# Editing a minibinder against Stutzerimonas stutzeri thymidine kinase

Target, thymidine kinase from Stutzerimonas stutzeri: MKLEIIRGPAMSGKTTKLQEILRNAGDKGASIMAGVWSPGSLARSVERIASGSLVTTITIDDCSASQLKMLEKVCKASRWPGVTIYAVEAA

Starting minibinder: DQNFTETQLMVLIIQLEDLLEDFAENPPGLSPSQRRLVRRLQPAYREYKRQLRRVRRRKRRRRRRR

Predicted complex (target, then binder):
Amino acid sequence: MKLEIIRGPAMSGKTTKLQEILRNAGDKGASIMAGVWSPGSLARSVERIASGSLVTTITIDDCSASQLKMLEKVCKASRWPGVTIYAVEAA
Amino acid sequence: DQNFTETQLMVLIIQLEDLLEDFAENPPGLSPSQRRLVRRLQPAYREYKRQLRRVRRRKRRRRRRR
Repeated sequence: MKLEIIRGPAMSGKTTKLQEILRNAGDKGASIMAGVWSPGSLARSVERIASGSLVTTITIDDCSASQLKMLEKVCKASRWPGVTIYAVEAA
Repeated sequence: DQNFTETQLMVLIIQLEDLLEDFAENPPGLSPSQRRLVRRLQPAYREYKRQLRRVRRRKRRRRRRR
């Protein structure tokens, strides 16, 4: 998986950018709301979705620093190279 | 509210399974808002599984044409 982190202050259009990315992916896109997940469970669910070859694009809004760190860790192995994670850092 | 594709349903089901499993492993640590969320997620999970079965059944019937 590849990880793209979108940073910026609140109201800088980060969520709108994610929505555009998700729209462009069509049926191959999936969205996740970060706020209800532990960092470990978020990363595990992302890996399960990617491993199933169901999507090319996963969007994750409002990630905490610990969630992003865990996502970076699991993406470092470069498994499932056809899948890109777009993660917005919480302000 | 719209009809989900088979792929969208499979992704939603994976997420709900993982969230529900995570919440079940730590029930004393849940906030009141997280507890309310769990109560909504369980029926949503059952509904999405039902929808997935319907979508798959519909695809099989179209292939068999009378």

All structures and binding effects described here were computed, not measured.

1. The first mutant of the starting design was T5Y+D18Q. Binder T5 only grazed target D27, while binder D18 lay against target W37, hydrogen-bonded to S45 and formed a salt bridge with R48. Predicted binding was reduced, leaving the starting design as the current lead. Q18 kept the packing but had only a neutral hydrogen bond to target R48 and none to S45, a plausible source of the loss. Y5 made no lasting contact, and nearby contacts shifted, so either edit could have mattered.

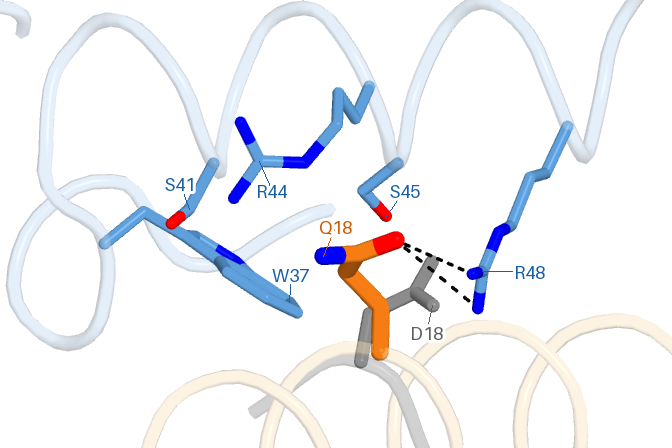
Binder edit D18Q, with the old side chain in gray, the new one in orange and target residues, including W37, S45 and R48, in blue. Dashes in these pictures mark polar contacts in a single prediction; the discussion ignores those that don't recur across predictions.

2. I14V+E17H+L19V+D22E ran along the binder's first helix. I14 had rested on target R48 and I49, E17 had paired with R48, L19 had covered V36 and W37, and D22 had hydrogen-bonded to S41. Predicted affinity was much lower. The mutant could not be placed reliably on the target, perhaps because it shortened hydrophobic side chains while removing a charge partner for target R48.

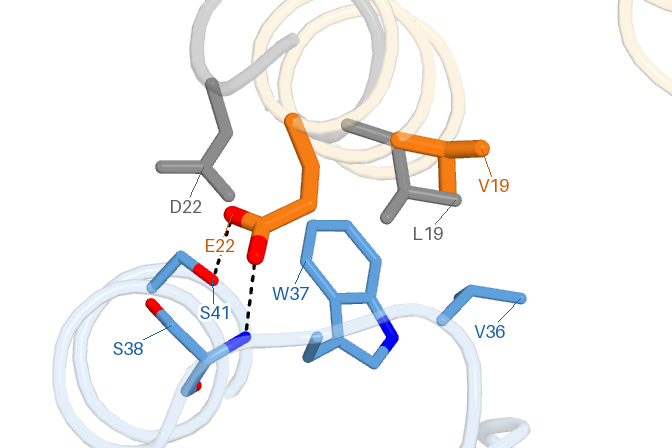
Binder edits D22E and L19V beside target V36, W37, S38 and S41.

3. V11W+D18E enlarged both the valine that sat against target I49 and L54 and the aspartate that engaged target W37, S45 and R48. By the model, this mutant was far less likely to bind. No trustworthy complex emerged. Tryptophan may have been too bulky, and glutamate, though still acidic, may have carried its charge too far out.

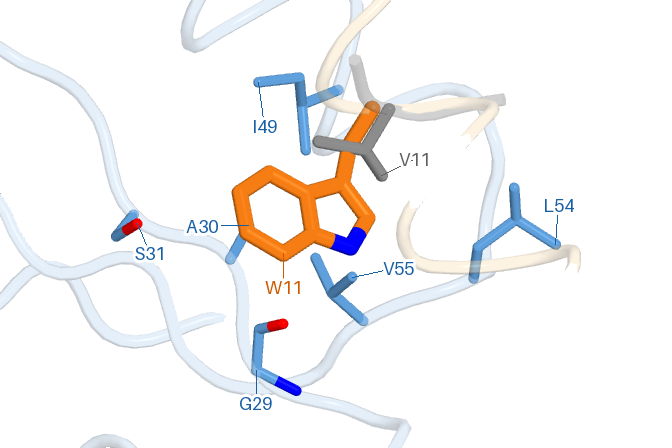
Binder edit V11W near target S31, I49, L54 and V55.

4. Next came Q15E+D18E+L19I+D22A. Binder Q15 had hydrogen-bonded to the backbone of target S31 and leaned on W37 and I49, while the other three residues together touched target V36, W37, S41, S45 and R48. Predicted binding was sharply reduced, and the arrangement of the chains was uncertain. One possible contributor was that charged glutamate, unlike glutamine, cannot donate a hydrogen bond from its side chain.

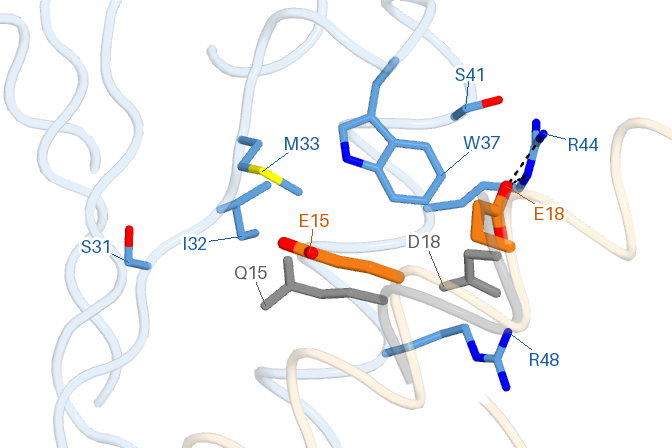
Binder edits D18E and Q15E with target S31, W37, R44 and R48.

5. In M10I+V11S+Q15M+P43V, the old M10 and V11 had touched target L54, V11 and Q15 had touched I49, and Q15 had bonded to the S31 backbone. Binder P43 had no regular partner. This mutant had much lower predicted affinity and no dependable binding geometry. Serine offers less hydrophobic surface than valine, and methionine lacks glutamine's amide, either of which might have been costly.

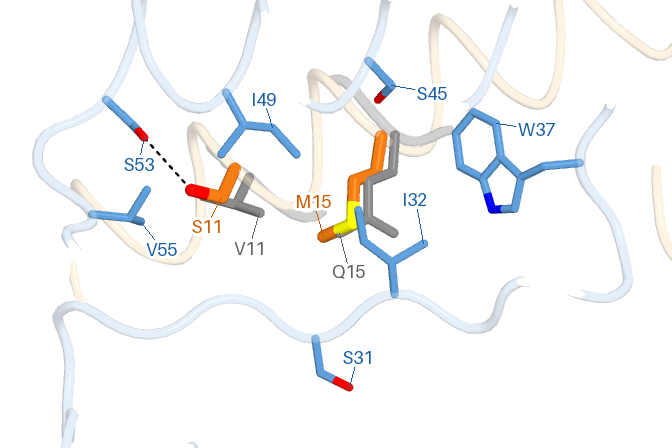
Binder edits Q15M and V11S among target S31, I32, W37 and I49.

6. D22Q+R35K replaced an aspartate that touched and hydrogen-bonded to target S41, and a second-helix arginine with no stable target contact. Predicted binding was greatly improved, and the mutant became the current lead. Q22 hydrogen-bonded to the backbone of target V36 and S38 and to the side chains of S38 and S41, while nestling against W37. Its longer reach and an amide that both donates and accepts hydrogen bonds probably suited this polar site. K35 also lacked a target partner, making D22Q the likelier cause, although it was not tested alone.

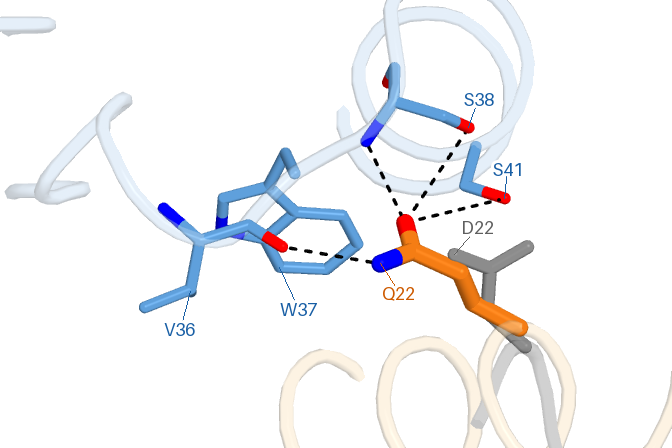
Binder edit D22Q beside target V36, W37, S38 and S41.

7. I14D+E17Q+D18Y+E25Q was built on the new lead. Binder I14, E17 and D18 had all contacted target R48, the acidic pair through salt bridges, and E25 had brushed target R44. The model rated this mutant far less likely to bind and found no convincing placement. Removing the arginine's established partners while putting a charge beside hydrophobic target I49 could explain this.

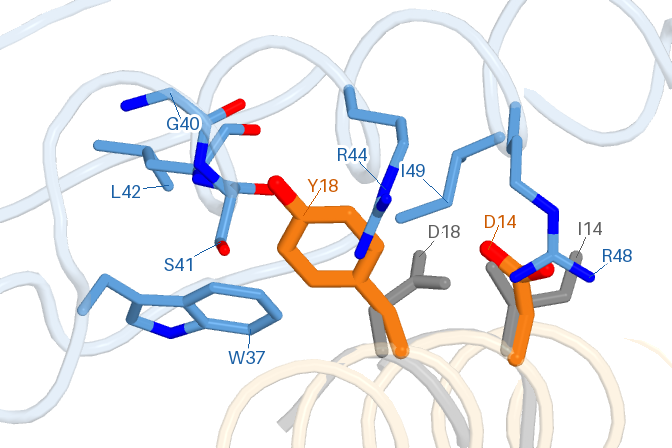
Binder edits D18Y and I14D, overlaid on the earlier design's pose, with target W37, R44, R48 and I49.

8. I14F+Q15D+E17R+E21R altered the residues that met target R48 and I49 (I14), the S31 backbone (Q15), R48 (E17) and, faintly, R44 (E21). Predicted affinity was far lower than for the current lead. New contacts could not be assigned, but the added arginines may have been repelled by target R44 and R48.

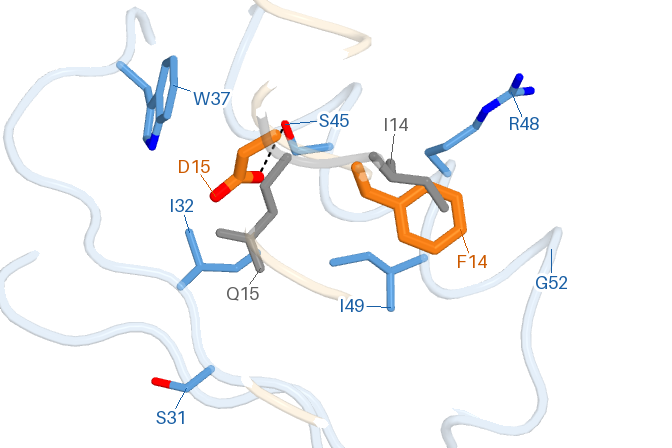
Binder edits Q15D and I14F near target S31, W37, R48 and I49.

9. T7N+E21Q changed a threonine resting on target L54 and the glutamate that skimmed target R44. Predicted binding was essentially unchanged, so neither edit was kept. N7 still touched target L54 and added hydrogen bonds to the backbone of D27 and L54, while binder T5 gained a hydrogen bond to target D27. Q21 had no persistent contact. The new bonds may have merely repaid the cost of shedding water, or E21Q may have offset a gain.

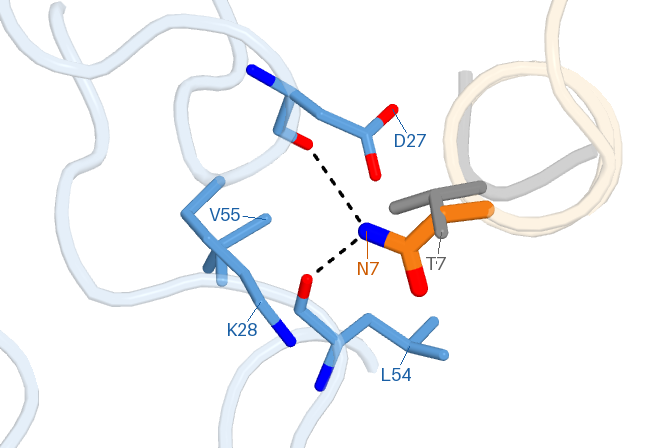
Binder edit T7N with target D27, K28, L54 and V55.

10. D1M+V11T+Q15M+E21Q combined an edit at the binder's unengaged N-terminus with three facing the target. V11 had contacted target I49 and L54, Q15 had contacted S31, I32, W37 and I49, and E21 had just reached R44. Predicted binding was strongly reduced, with no reliable structure of the complex. As in mutant 5, a more polar position 11 and the loss of the amide at 15 were reasonable suspects, but could not be separated.

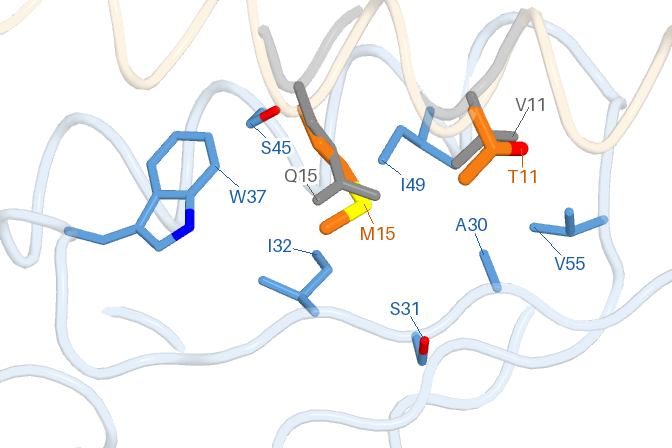
Binder edits Q15M and V11T, superimposed on the earlier design's pose, near target S31, W37 and I49.

11. Q15F+E17I put hydrophobic side chains in place of the hydrogen-bond partner of target S31 and a salt-bridge partner of target R48. The result was much less likely to bind, by the model, and its position on the target was unresolved. Neither new side chain could reproduce those polar interactions, and extra hydrophobic surface apparently did not compensate.

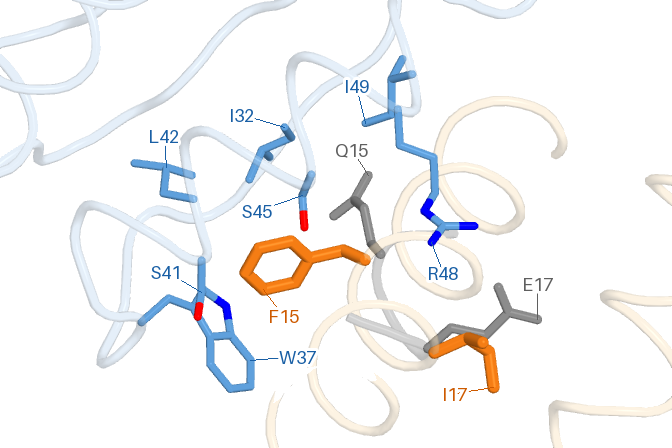
Binder edits Q15F and E17I beside target I32, W37, R48 and I49.

12. D18Y+L19R edited neighbors that both lay on target W37, with D18 also holding target S45 and R48 and L19 touching target V36. Predicted affinity was much lower, and the model gave no credible interface. Tyrosine presumably could not replace the compact acid, while arginine brought charge to a hydrophobic patch.

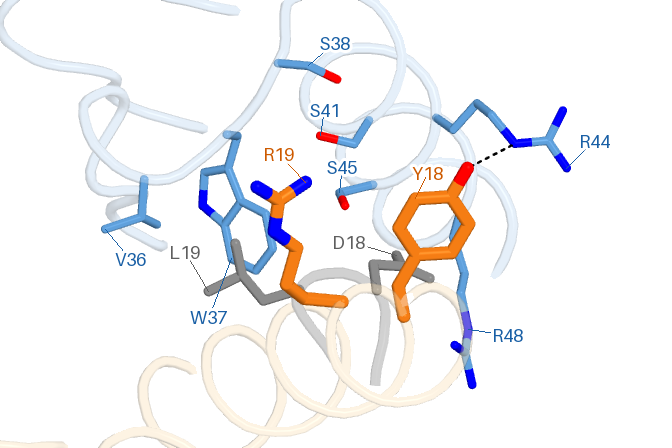
Binder edits D18Y and L19R among target V36, W37, S45 and R48.

13. In T7Q+Q15H+Q22V+F23V, the old T7 had touched target L54, Q15 had bonded to target S31, Q22 had bonded to target V36, S38 and S41, and F23 had lightly met V36. A large reduction in predicted binding followed, without a dependable pose. Valine cannot make Q22's side-chain hydrogen bonds, which probably contributed, as may the change at 15.

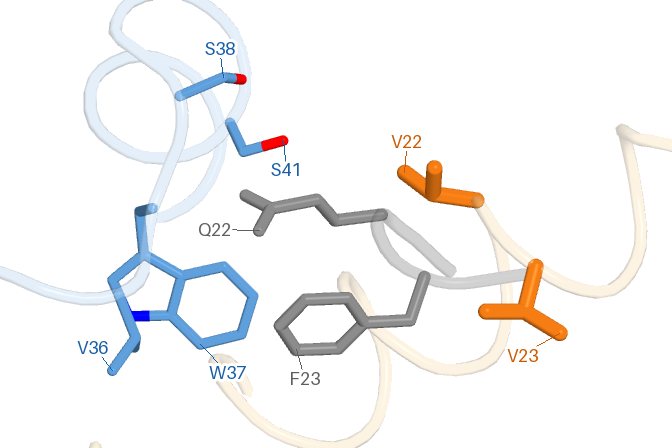
Binder edits Q22V and F23V with target V36, W37, S38 and S41.

14. I14Y+Q15L replaced two residues adjoining target I49, of which I14 also lay along target R48 and Q15 reached the S31 backbone. By the model, binding was far less likely. The contacts were too uncertain to read, but leucine is close to glutamine in size without its hydrogen bonding, and the tyrosine ring may have crowded the site.

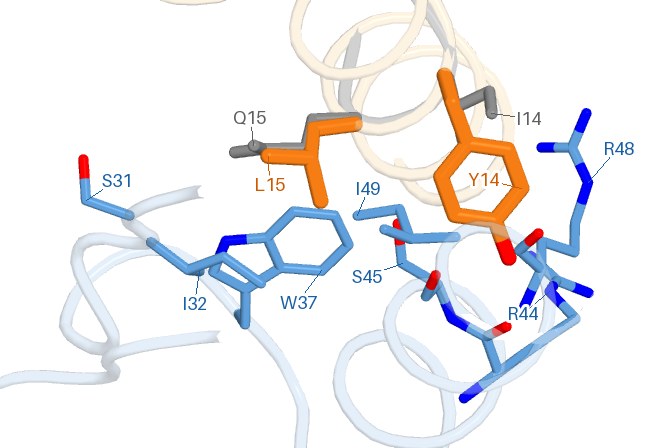
Binder edits Q15L and I14Y, placed on the earlier design's pose, with target S31, W37, R48 and I49.

15. Q2P+T7N+M10I+S31T changed binder T7 and M10, both against target L54, and binder Q2 and S31, loop residues without lasting target contacts. Predicted binding was improved, and all four edits passed into the current lead. N7 again hydrogen-bonded to the backbone of target D27 and L54, and binder T5 again engaged D27. I10 only brushed target G52 and S53, and binder V11 lost contact with L54. Since the same N7 bonds brought no net gain in mutant 9, the contacts did not fully explain this result.

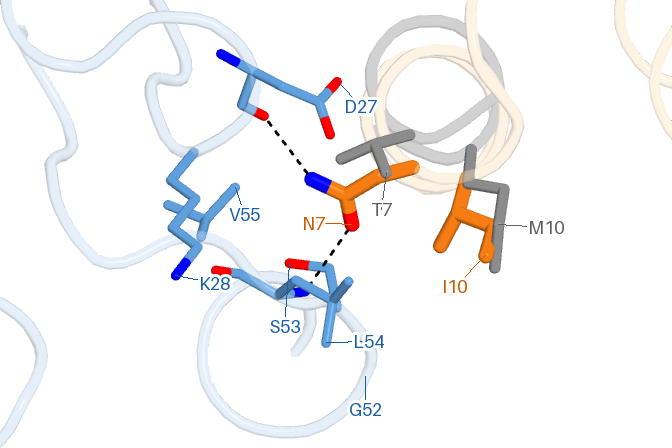
Binder edits T7N and M10I near target D27, G52, S53 and L54.

16. N7S+Q15N+L19F+Q22H was made from that lead. Binder N7, Q15 and Q22 had each hydrogen-bonded to the target's backbone, and L19 had rested on target V36 and W37. Predicted affinity was far lower, and no clear binding mode appeared. The replacements at 7, 15 and 22 were still polar, suggesting that reach and geometry mattered, though the larger F19 could also have been responsible.

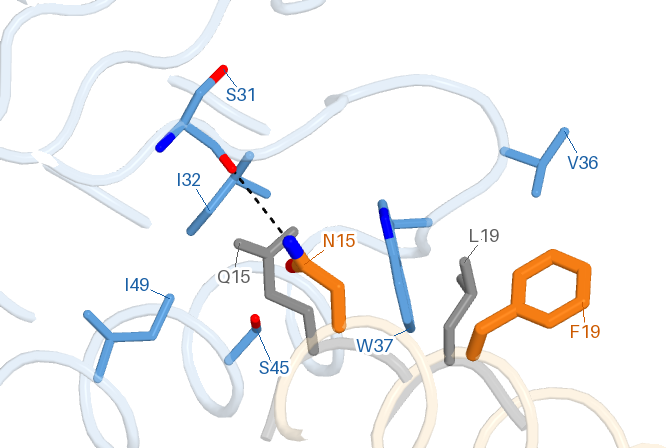
Binder edits Q15N and L19F beside target S31, V36, W37 and I49.

17. D1S+E21A+Q22D+P27E replaced binder E21, which in this lead formed a salt bridge with target R44, and Q22, the partner of target V36, W37, S38 and S41. Binder D1 and P27 had no consistent target contact. The model found the mutant less likely to bind, and the current lead stood. D22 hydrogen-bonded to target S38 and S41 but lost the backbone bonds and the W37 contact, while S1, A21 and E27 made no stable contacts. This agreed with mutant 6 in favoring glutamine at 22, although the lost salt bridge may have shared the blame.

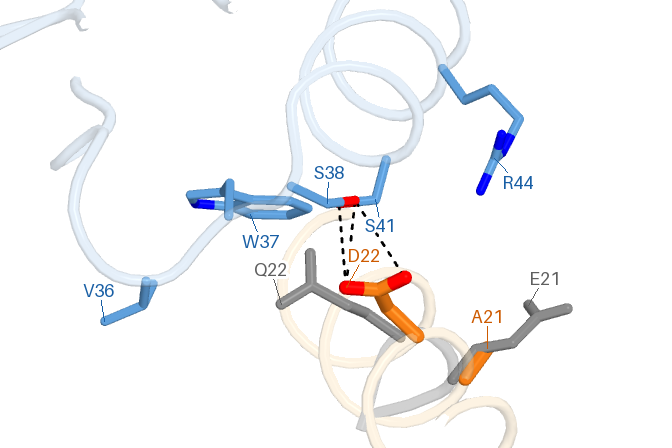
Binder edits Q22D and E21A with target V36, W37, S38, S41 and R44.

The best design overall was mutant 15, which carried Q2P+T7N+M10I+D22Q+S31T+R35K and had much higher predicted affinity than the start.

Final minibinder: DPNFTENQLIVLIIQLEDLLEQFAENPPGLTPSQKRLVRRLQPAYREYKRQLRRVRRRKRRRRRRR

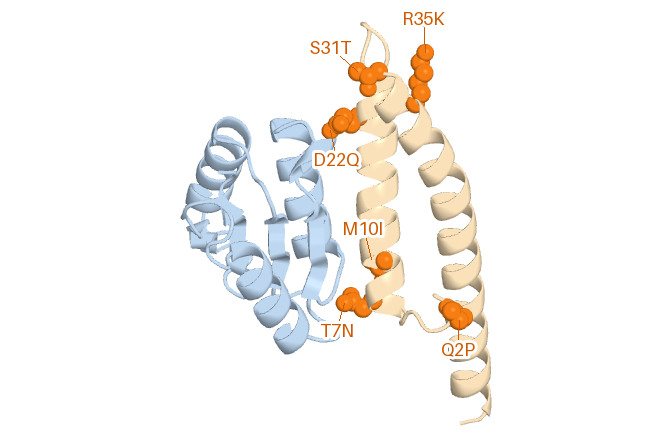
The whole final complex, with the target in pale blue, the binder in pale orange and side chains that differ from the start as orange spheres.

Against this target, the predictions favored a binder helix that combined hydrophobic packing, acidic side chains and amides able to reach the target's backbone. Medium-sized aliphatic residues supplied the packing: binder V11 and I14 on target I49, L19 on target V36 and W37, and L37, from the second helix, on target V36. Binder E17, D18 and E21 complemented target R44 and R48, with the short D18 also bonding to target S45. Glutamine was favored at binder position 15, facing the backbone of target S31, and at 22, facing target V36 to S41, where it accompanied the largest predicted gain. Binder T5 and N7 added polar contacts around target D27, with less certain benefit.

The predictions argued against replacing binder Q15 or D18, since every mutant that did so fared worse, even with similar side chains. They also disfavored designs with aromatic or polar residues at 11, 14 or 19, or with positive charge facing the target's arginines. Every mutant carried several edits, so these preferences for individual positions remained inferences.